Client: My target is NrdH-redoxin from Kocuria: MSTLPAGPAVTLLTRPGCHLCEAARAAVARVTGDLGLGWTELDVDQDPELARRHAEEIPVVLVDGVPRDFWQIDERRLTRLLRERLAG

My starting design is a nanobody: DVQLVESGGGLVQPGGSLRLSCAASGFTSSIYAMGWFRQAPGKEREFIGAIHVAGGSTFYAVSEKGRFTISRDNSKNTLYLQMNSLRPEDTAVYYCAALVIRNGGEWLEAYWGQGTLVTVSS

Predicted starting complex, target first:
């Protein structure tokens, strides 16, 4: 299996039982899938630093560690942001 | 910066209704979304619902659907939370939040009000 090219790191911060998080997973999966990108999900309760910063505002989409969207993910905006980072 | 000031909290009997307001000031043209959260004593902060400024679409936490309605007066940059059929477990400090566009849309930044207390008790 070949190593994938480096690209923007897409991370979704979630918590178990978070009803908005299911829709957020679907949105991130659709956007990254269309662009050929991977993504990761982190349970905010498993990382004390992320919990301190973001636990009260989940779900959060980070791109290269920068919060790009919260709560309900705007797929068009996220797609545009990721395309811009791929082009640059 | 954006400043958010909540008002309308107070004491209400079970079954009652209450309308909260959140006035936004400062760089309000940069607001992307506004929302309501609450925090009961000894509990973690809980999302209630939010509205996207463009298009006016709203979304809610499932548990609060049907009793709470979010609306926004664009001309006044004021977010509202209409709460009906209130229960003692709705007792909490209610916080307004705004997501603000930064650096030409490169990121969003969250801003919080100081909160308004709602007490539901007979």
């Amino acid at each position: 299996m070949s190593t994938l090219p480096a690209g923007p790191a897409v991370t979704l911060l979630t918590r178990p039982g978070c009803h908005l998080c299911e829709a957020a997973r679907a949105a991130v999966a659709r956007v990254t899938g269309d662009l050929g990108l991977g993504w990761t999900e982190l349970d905010v309760d498993q990382d004390p630093e992320l919990a301190r910063r973001h636990a009260e505002e989940i779900p959060v989409v980070l791109v290269d560690g920068v919060p790009r969207d919260f709560w309900q993910i705007d797929e068009r905006r996220l797609t545009r942001l990721l395309r811009e980072r791929l082009a640059g | 910066d954006v400043q958010l000031v909540e008002s309308g909290g107070g004491l209400v009997q079970p079954g009652g209704s209450l309308r909260l307001s959140c006035a936004a000031s400062g760089f309000t043209s940069s607001i992307y979304a506004m929302g309501w959260f609450r925090q009961a004593p000894g509990k973690e902060r809980e999302f209630i619902g939010a509205i996207h400024v463009a298009g006016g679409s709203t979304f809610y936490a499932v548990s609060e659907k049907g009793r709470f309605t979010i609306s926004r007066d664009n001309s006044k940059n004021t977010l509202y939370l209409q709460m009906n059929s209130l229960r003692p477990e709705d007792t909490a400090v209610y916080y307004c939040a705004a997501l603000v566009i930064r650096n030409g849309g490169e990121w969003l930044e969250a801003y919080w009000g100081q909160g308004t207390l709602v007490t539901v008790s007979s």

How does it sit?

Consultant: All the structures and outcomes here are computed predictions, not laboratory measurements. Numbering is sequential along each chain, not by an antibody scheme.

The binder's Phe37, Ala50, Ala97 and Leu99 surround target Trp71, a loop residue. CDR3 follows the target strand from Val66 to Phe70, while framework residues Glu44 and Arg45 form salt bridges with target Arg15 and Glu56.

Client: What does L108F do in CDR3?

Consultant: It is expected to reduce affinity. Leu108 makes a backbone hydrogen bond with target Pro67 and rests against Arg68, Asp69, Phe70 and Arg77. With phenylalanine there is no reliable pose, so poor fit of the larger ring is only a guess.

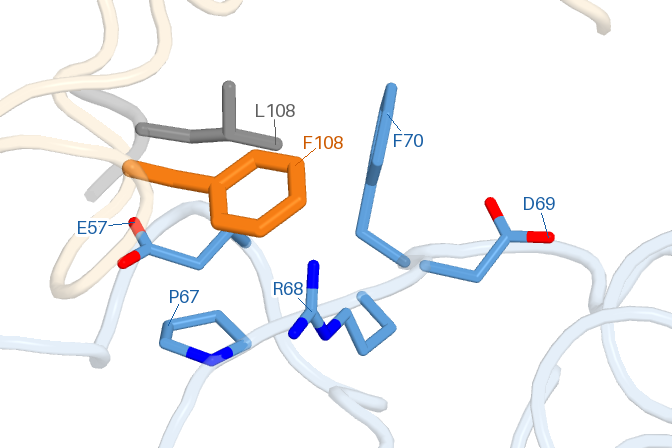
L108F with the old binder overlaid on the new pose, showing the old side chain gray, the new one orange, and target Glu57, Pro67, Arg68, Asp69 and Phe70 blue. In every panel, a dashed line is a polar contact in that particular model; the description keeps to bonds found in a majority of the models.

Client: And F59N, in CDR2?

Consultant: Predicted affinity is about unchanged, and the parent sequence stays. Phe59 lies against target Gln72, which asparagine only grazes. Contacts gained and lost elsewhere may balance out.

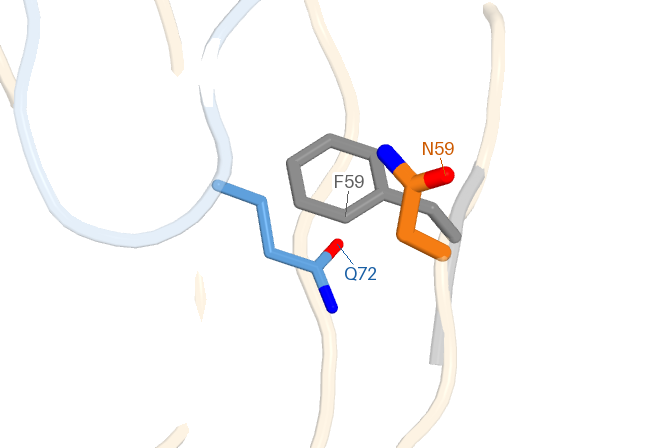
F59N beside target Gln72, with the old binder overlaid on the new pose.

Client: What about L108N?

Consultant: This variant is expected to be a weaker binder. Leucine's contacts along the target strand give way to an uncertain pose. Taken with phenylalanine, this suggests that both shape and nonpolar character matter here.

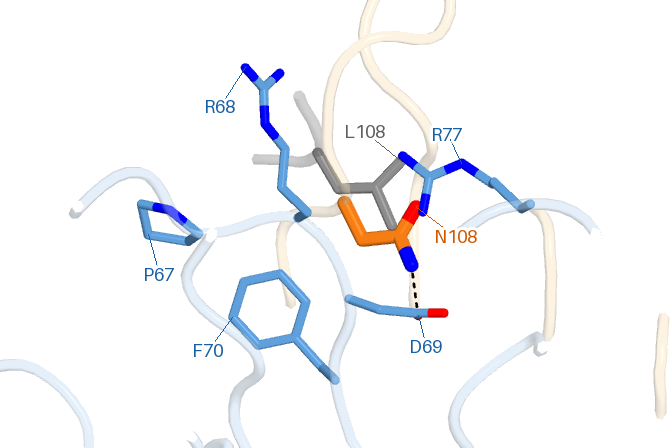
L108N with target Pro67, Arg68, Asp69, Phe70 and Arg77.

Client: How does A110L, also in CDR3, fare?

Consultant: It is expected to enhance affinity greatly. Alanine hardly reaches target Glu57, whereas leucine lies against both Glu57 and Trp71, plausibly filling a gap beside the indole ring. Binder Tyr32 also moves its hydrogen bond from target Asp74 to Asp69. A110L joins the parent sequence.

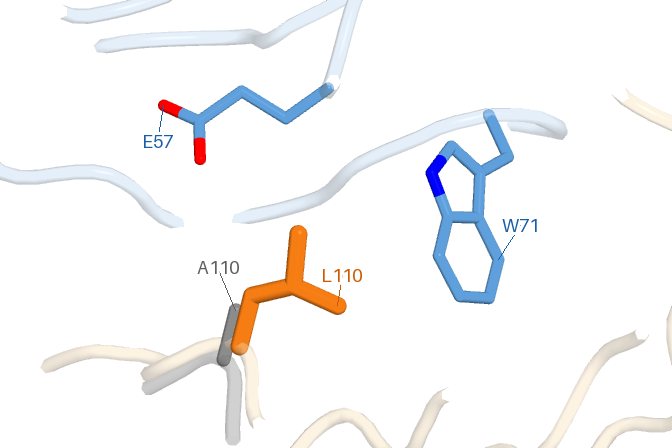
A110L with target Glu57 and Trp71.

Client: What of G105D in the same loop?

Consultant: A stronger binder is expected, and this substitution is kept too. Aspartate retains the backbone hydrogen bond that glycine now makes to target Arg68 and adds salt bridges with Arg77 and Arg80. Negative charge seems to suit that basic helix.

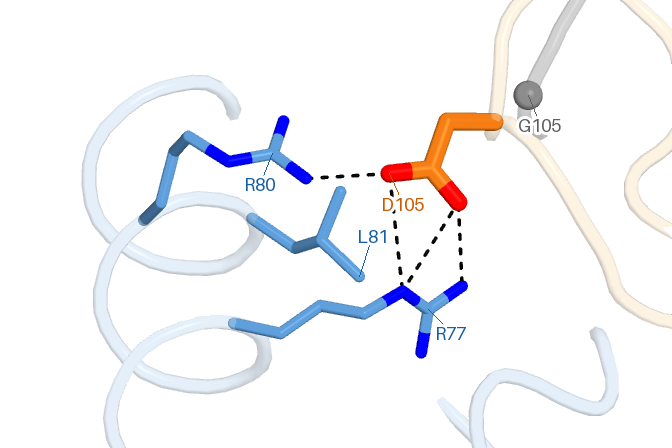
G105D with target Arg77, Arg80 and Leu81.

Client: And nearby N103G?

Consultant: It is expected to enhance affinity and is carried forward. Neither residue touches the target consistently, and binder Leu108 loses its contact with target Arg77, so the contacts do not explain the gain. Glycine might let CDR3 bend more easily.

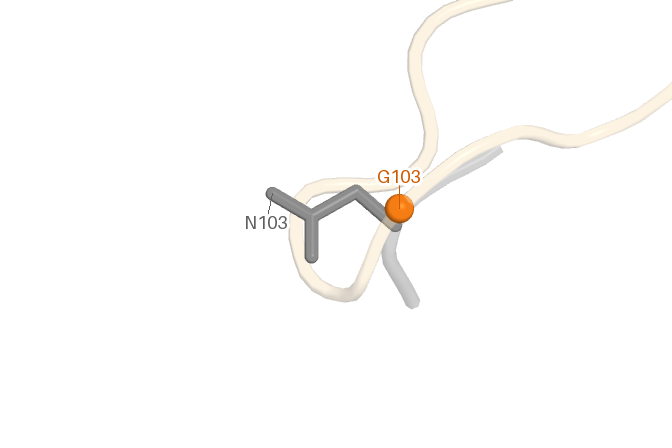
N103G, with no target residue close enough to draw.

Client: What happens with Y32G, in CDR1?

Consultant: Expected affinity falls sharply. Tyr32 hydrogen-bonds to target Asp69 and leans on Asp69 and Arg77. Glycine has no side chain to do either job, and the variant cannot be placed with confidence.

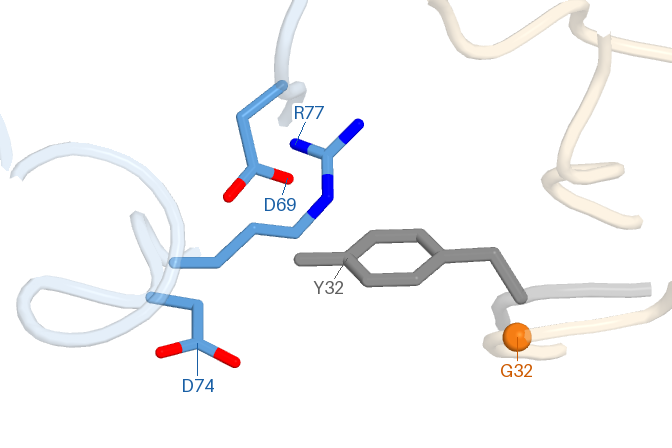
Y32G with target Asp69, Asp74 and Arg77.

Client: How does F59N do on the present parent sequence?

Consultant: Here it is expected to be a much weaker binder. Phe59 now touches target Trp71 as well as Gln72, and asparagine holds neither. The ring's added role may be why a once neutral substitution becomes costly.

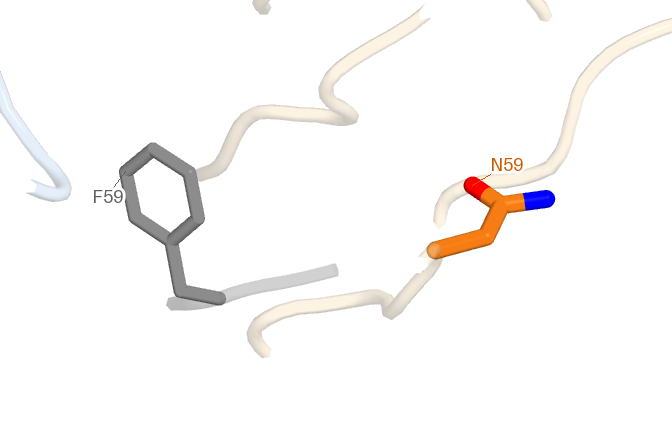
F59N with the old binder overlaid on the new pose and no target residue close enough to draw.

Client: And L108F on this background?

Consultant: It is expected to reduce affinity greatly. Leucine still bonds to the backbone of target Pro67 and lies along Arg68, Asp69 and Phe70. Phenylalanine again leaves the pose unresolved, perhaps because it is too bulky.

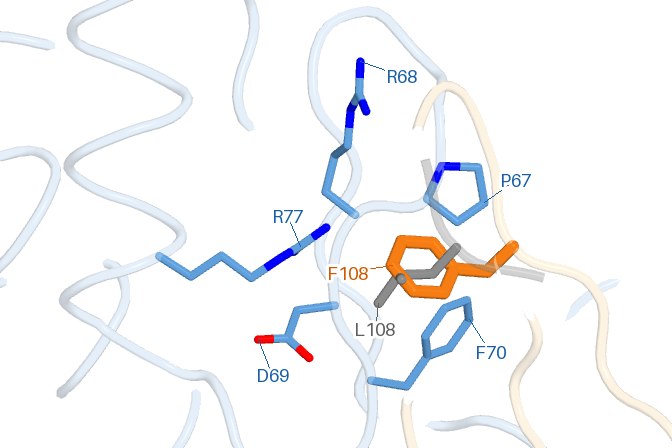
L108F with target Pro67, Arg68, Asp69, Phe70 and Arg77.

Client: What does a positive charge do in L110K?

Consultant: A far weaker binder is predicted. Lysine stays against target Glu57 and forms a salt bridge with it, but gives up Trp71, and binder Leu108 loses its backbone bond to target Pro67. The charge pair apparently cannot replace nonpolar packing.

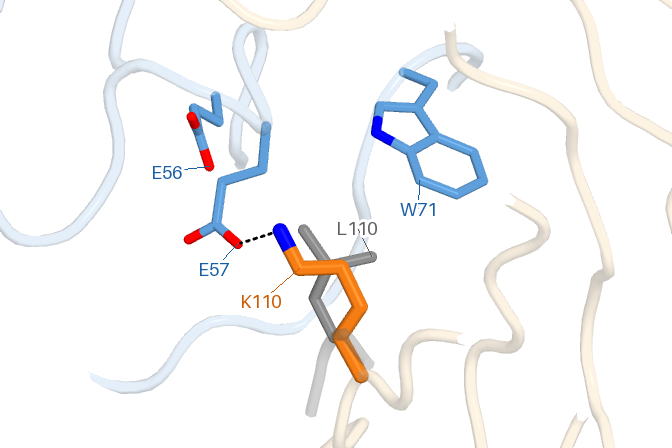
L110K with target Glu56, Glu57 and Trp71.

Client: What about Y32D?

Consultant: That is expected to reduce affinity substantially. Aspartate pairs with target Arg77 but lacks tyrosine's hydrogen bond and packing with Asp69. A short acid seems a poor stand-in for a ring that spans both residues.

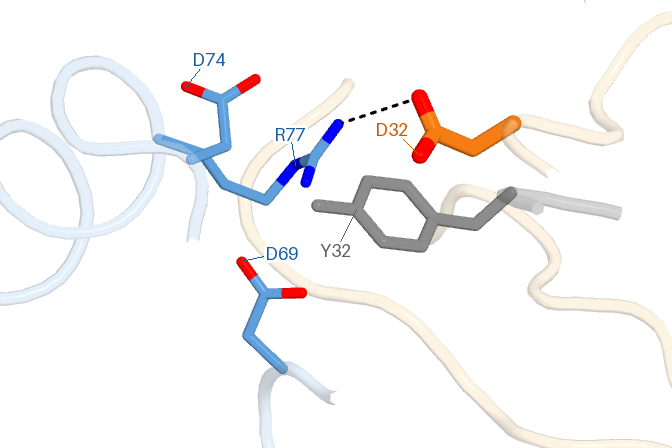
Y32D with target Asp69, Asp74 and Arg77.

Client: Back in CDR3, how does E106G fare?

Consultant: It is expected to be a weaker binder. In the current parent sequence, Glu106 rather than Asp105 makes the salt bridges to target Arg77 and Arg80, and it also touches Leu81. Glycine keeps only the backbone hydrogen bond to Arg77, which suggests that the side chain contributes.

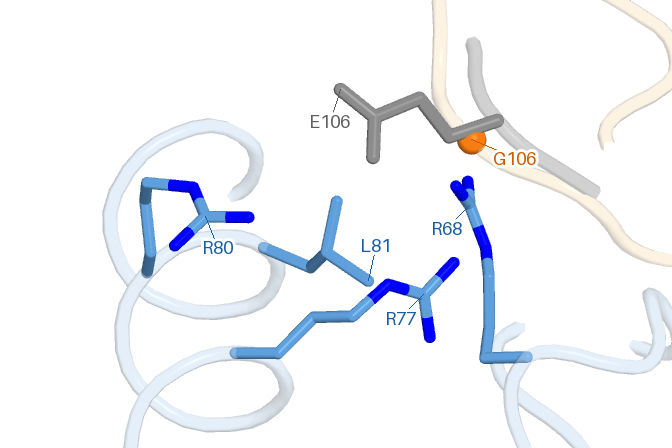
E106G with target Arg68, Arg77, Arg80 and Leu81.

Client: And reversing the charge with E106R?

Consultant: Lower affinity is expected. The position loses its salt bridges and Leu81 contact, and its backbone bond moves to target Arg68. Binder Asp105 takes over target Arg77 and Arg80, apparently without fully compensating.

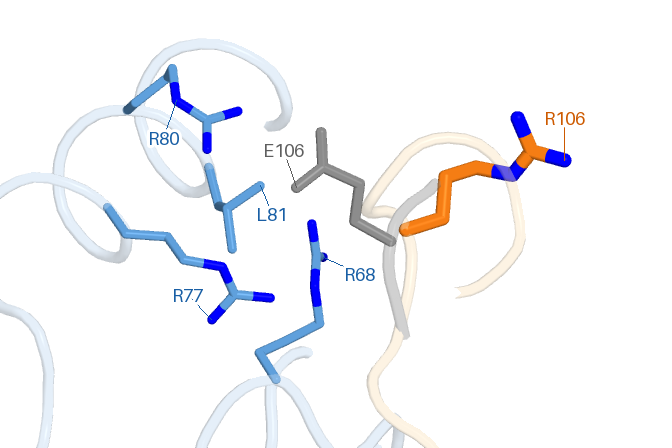
E106R with target Arg68, Arg77, Arg80 and Leu81.

Client: What if the charge stays, as in E106D?

Consultant: This too is expected to reduce affinity. Aspartate makes a backbone bond to target Arg68 but none of glutamate's contacts with the helix. It is one methylene shorter, so reach probably matters along with charge.

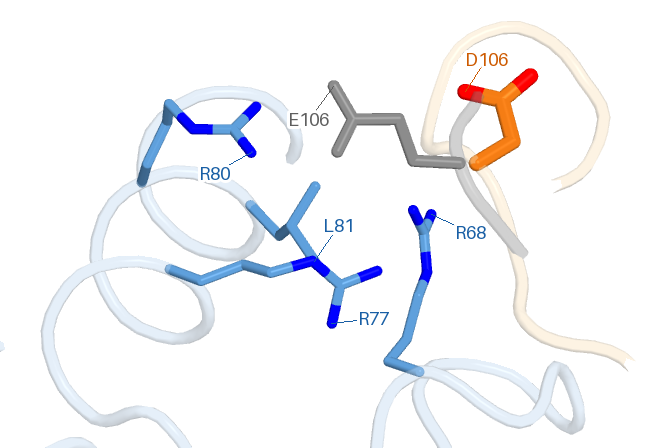
E106D with target Arg68, Arg77, Arg80 and Leu81.

Client: What does L99M do, earlier in CDR3?

Consultant: The variant is expected to be a much weaker binder. Both residues touch target Phe70 and Trp71, so the local contacts do not explain it. Elsewhere, binder Tyr32 stops packing against target Asp69, and binder His52 loses a hydrogen bond to the backbone of target Gln72. Unbranched methionine may seat the binder differently.

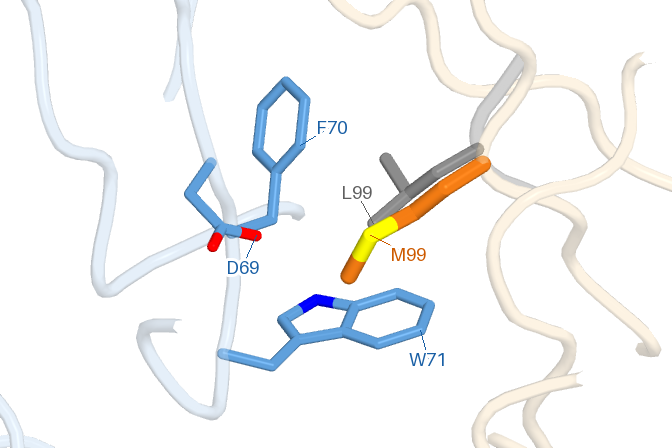
L99M with target Asp69, Phe70 and Trp71.

Client: And L110E?

Consultant: A large drop in affinity is predicted. Glutamate loses leucine's contact with target Trp71 and puts a negative charge against Glu57. Repulsion may contribute, but since lysine also fares badly, lost packing on Trp71 is the likelier shared cause.

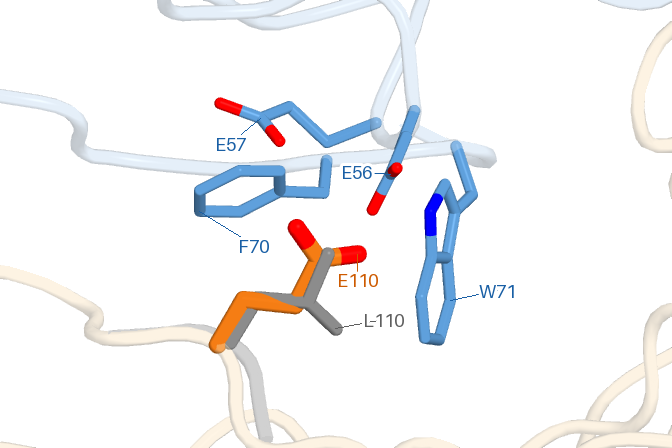
L110E with target Glu56, Glu57, Phe70 and Trp71.

Client: How about Y32L?

Consultant: It is expected to reduce affinity markedly. Tyrosine's contacts with target Asp69 and Arg77 disappear, and leucine forms no lasting ones of its own. Hydrophobicity alone appears insufficient.

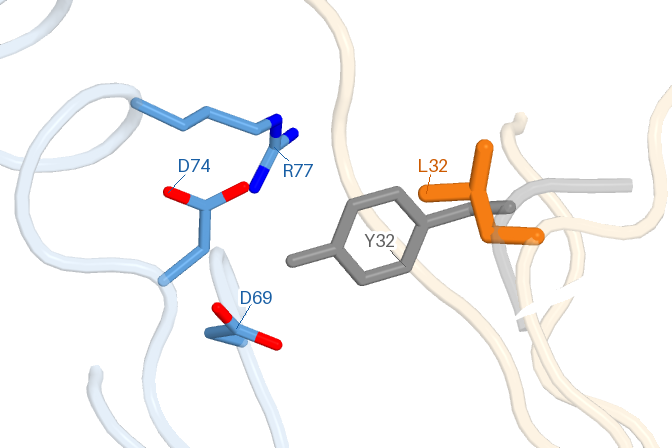
Y32L with target Asp69, Asp74 and Arg77.

Client: And Y32T, which keeps a hydroxyl?

Consultant: Again a far weaker binder is expected. Threonine makes no stable contact with the target. Its hydroxyl probably sits too near the backbone to reach target Asp69 as tyrosine's does.

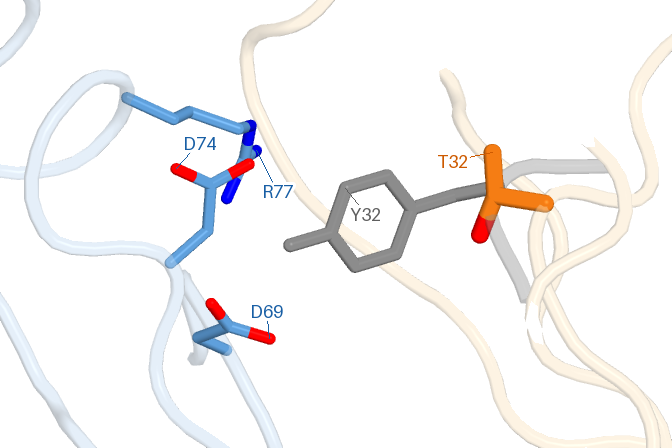
Y32T with target Asp69, Asp74 and Arg77.

Client: What happens with A50F, in CDR2?

Consultant: It is expected to reduce affinity greatly. Alanine touches target Trp71 and phenylalanine adds Gln72, but binder Tyr32 shifts from target Asp69 back to Asp74. The ring may crowd this spot and displace the rest of the interface.

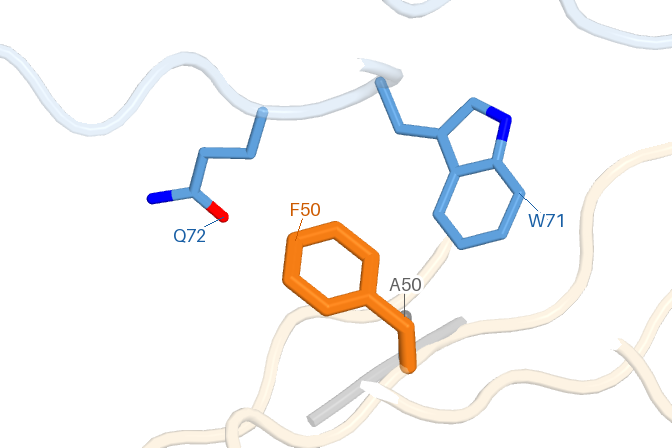
A50F with target Trp71 and Gln72.

Client: Which design comes out best overall?

Consultant: The one carrying N103G/G105D/A110L, which is expected to be a much stronger binder than the start and has a confidently predicted interface.

Its sequence is: DVQLVESGGGLVQPGGSLRLSCAASGFTSSIYAMGWFRQAPGKEREFIGAIHVAGGSTFYAVSEKGRFTISRDNSKNTLYLQMNSLRPEDTAVYYCAALVIRGGDEWLELYWGQGTLVTVSS

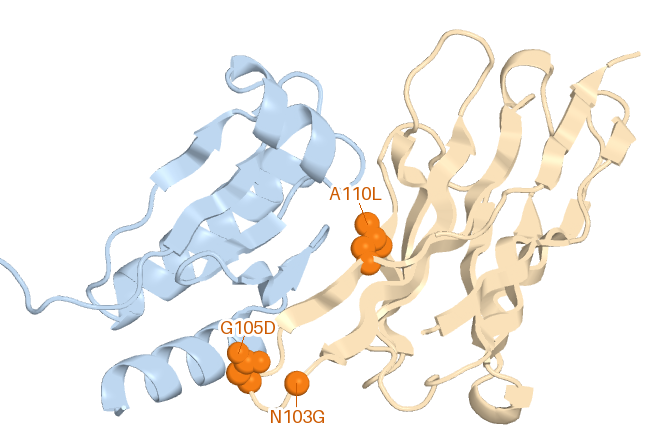
The whole final complex, with the target pale blue, the binder pale orange and the N103G/G105D/A110L changes as orange spheres.

Client: So what does this target want from a binder?

Consultant: The predictions favor a fitted nonpolar enclosure for target Trp71, built from binder Phe37, Phe47, Ala50, Phe59, Ala97, Leu99 and Leu110. Among the residues tried, they prefer leucine at 99 and 110, a ring at 59 and a small side chain at 50.

Along the target strand, they favor binder Leu108, with its backbone bond to Pro67, and binder Tyr32, whose ring and hydroxyl engage Asp69. Near target Arg77 and Arg80, they favor the binder's acidic Asp105 and longer Glu106, with glycine at 103 for reasons that remain unclear.

They argue against either charge at binder position 110, aromatic bulk at 50 or 108, asparagine at 108, and replacing Tyr32. Even conservative substitutions such as L99M and E106D lower predicted affinity, and a new salt bridge need not repay the packing it replaces.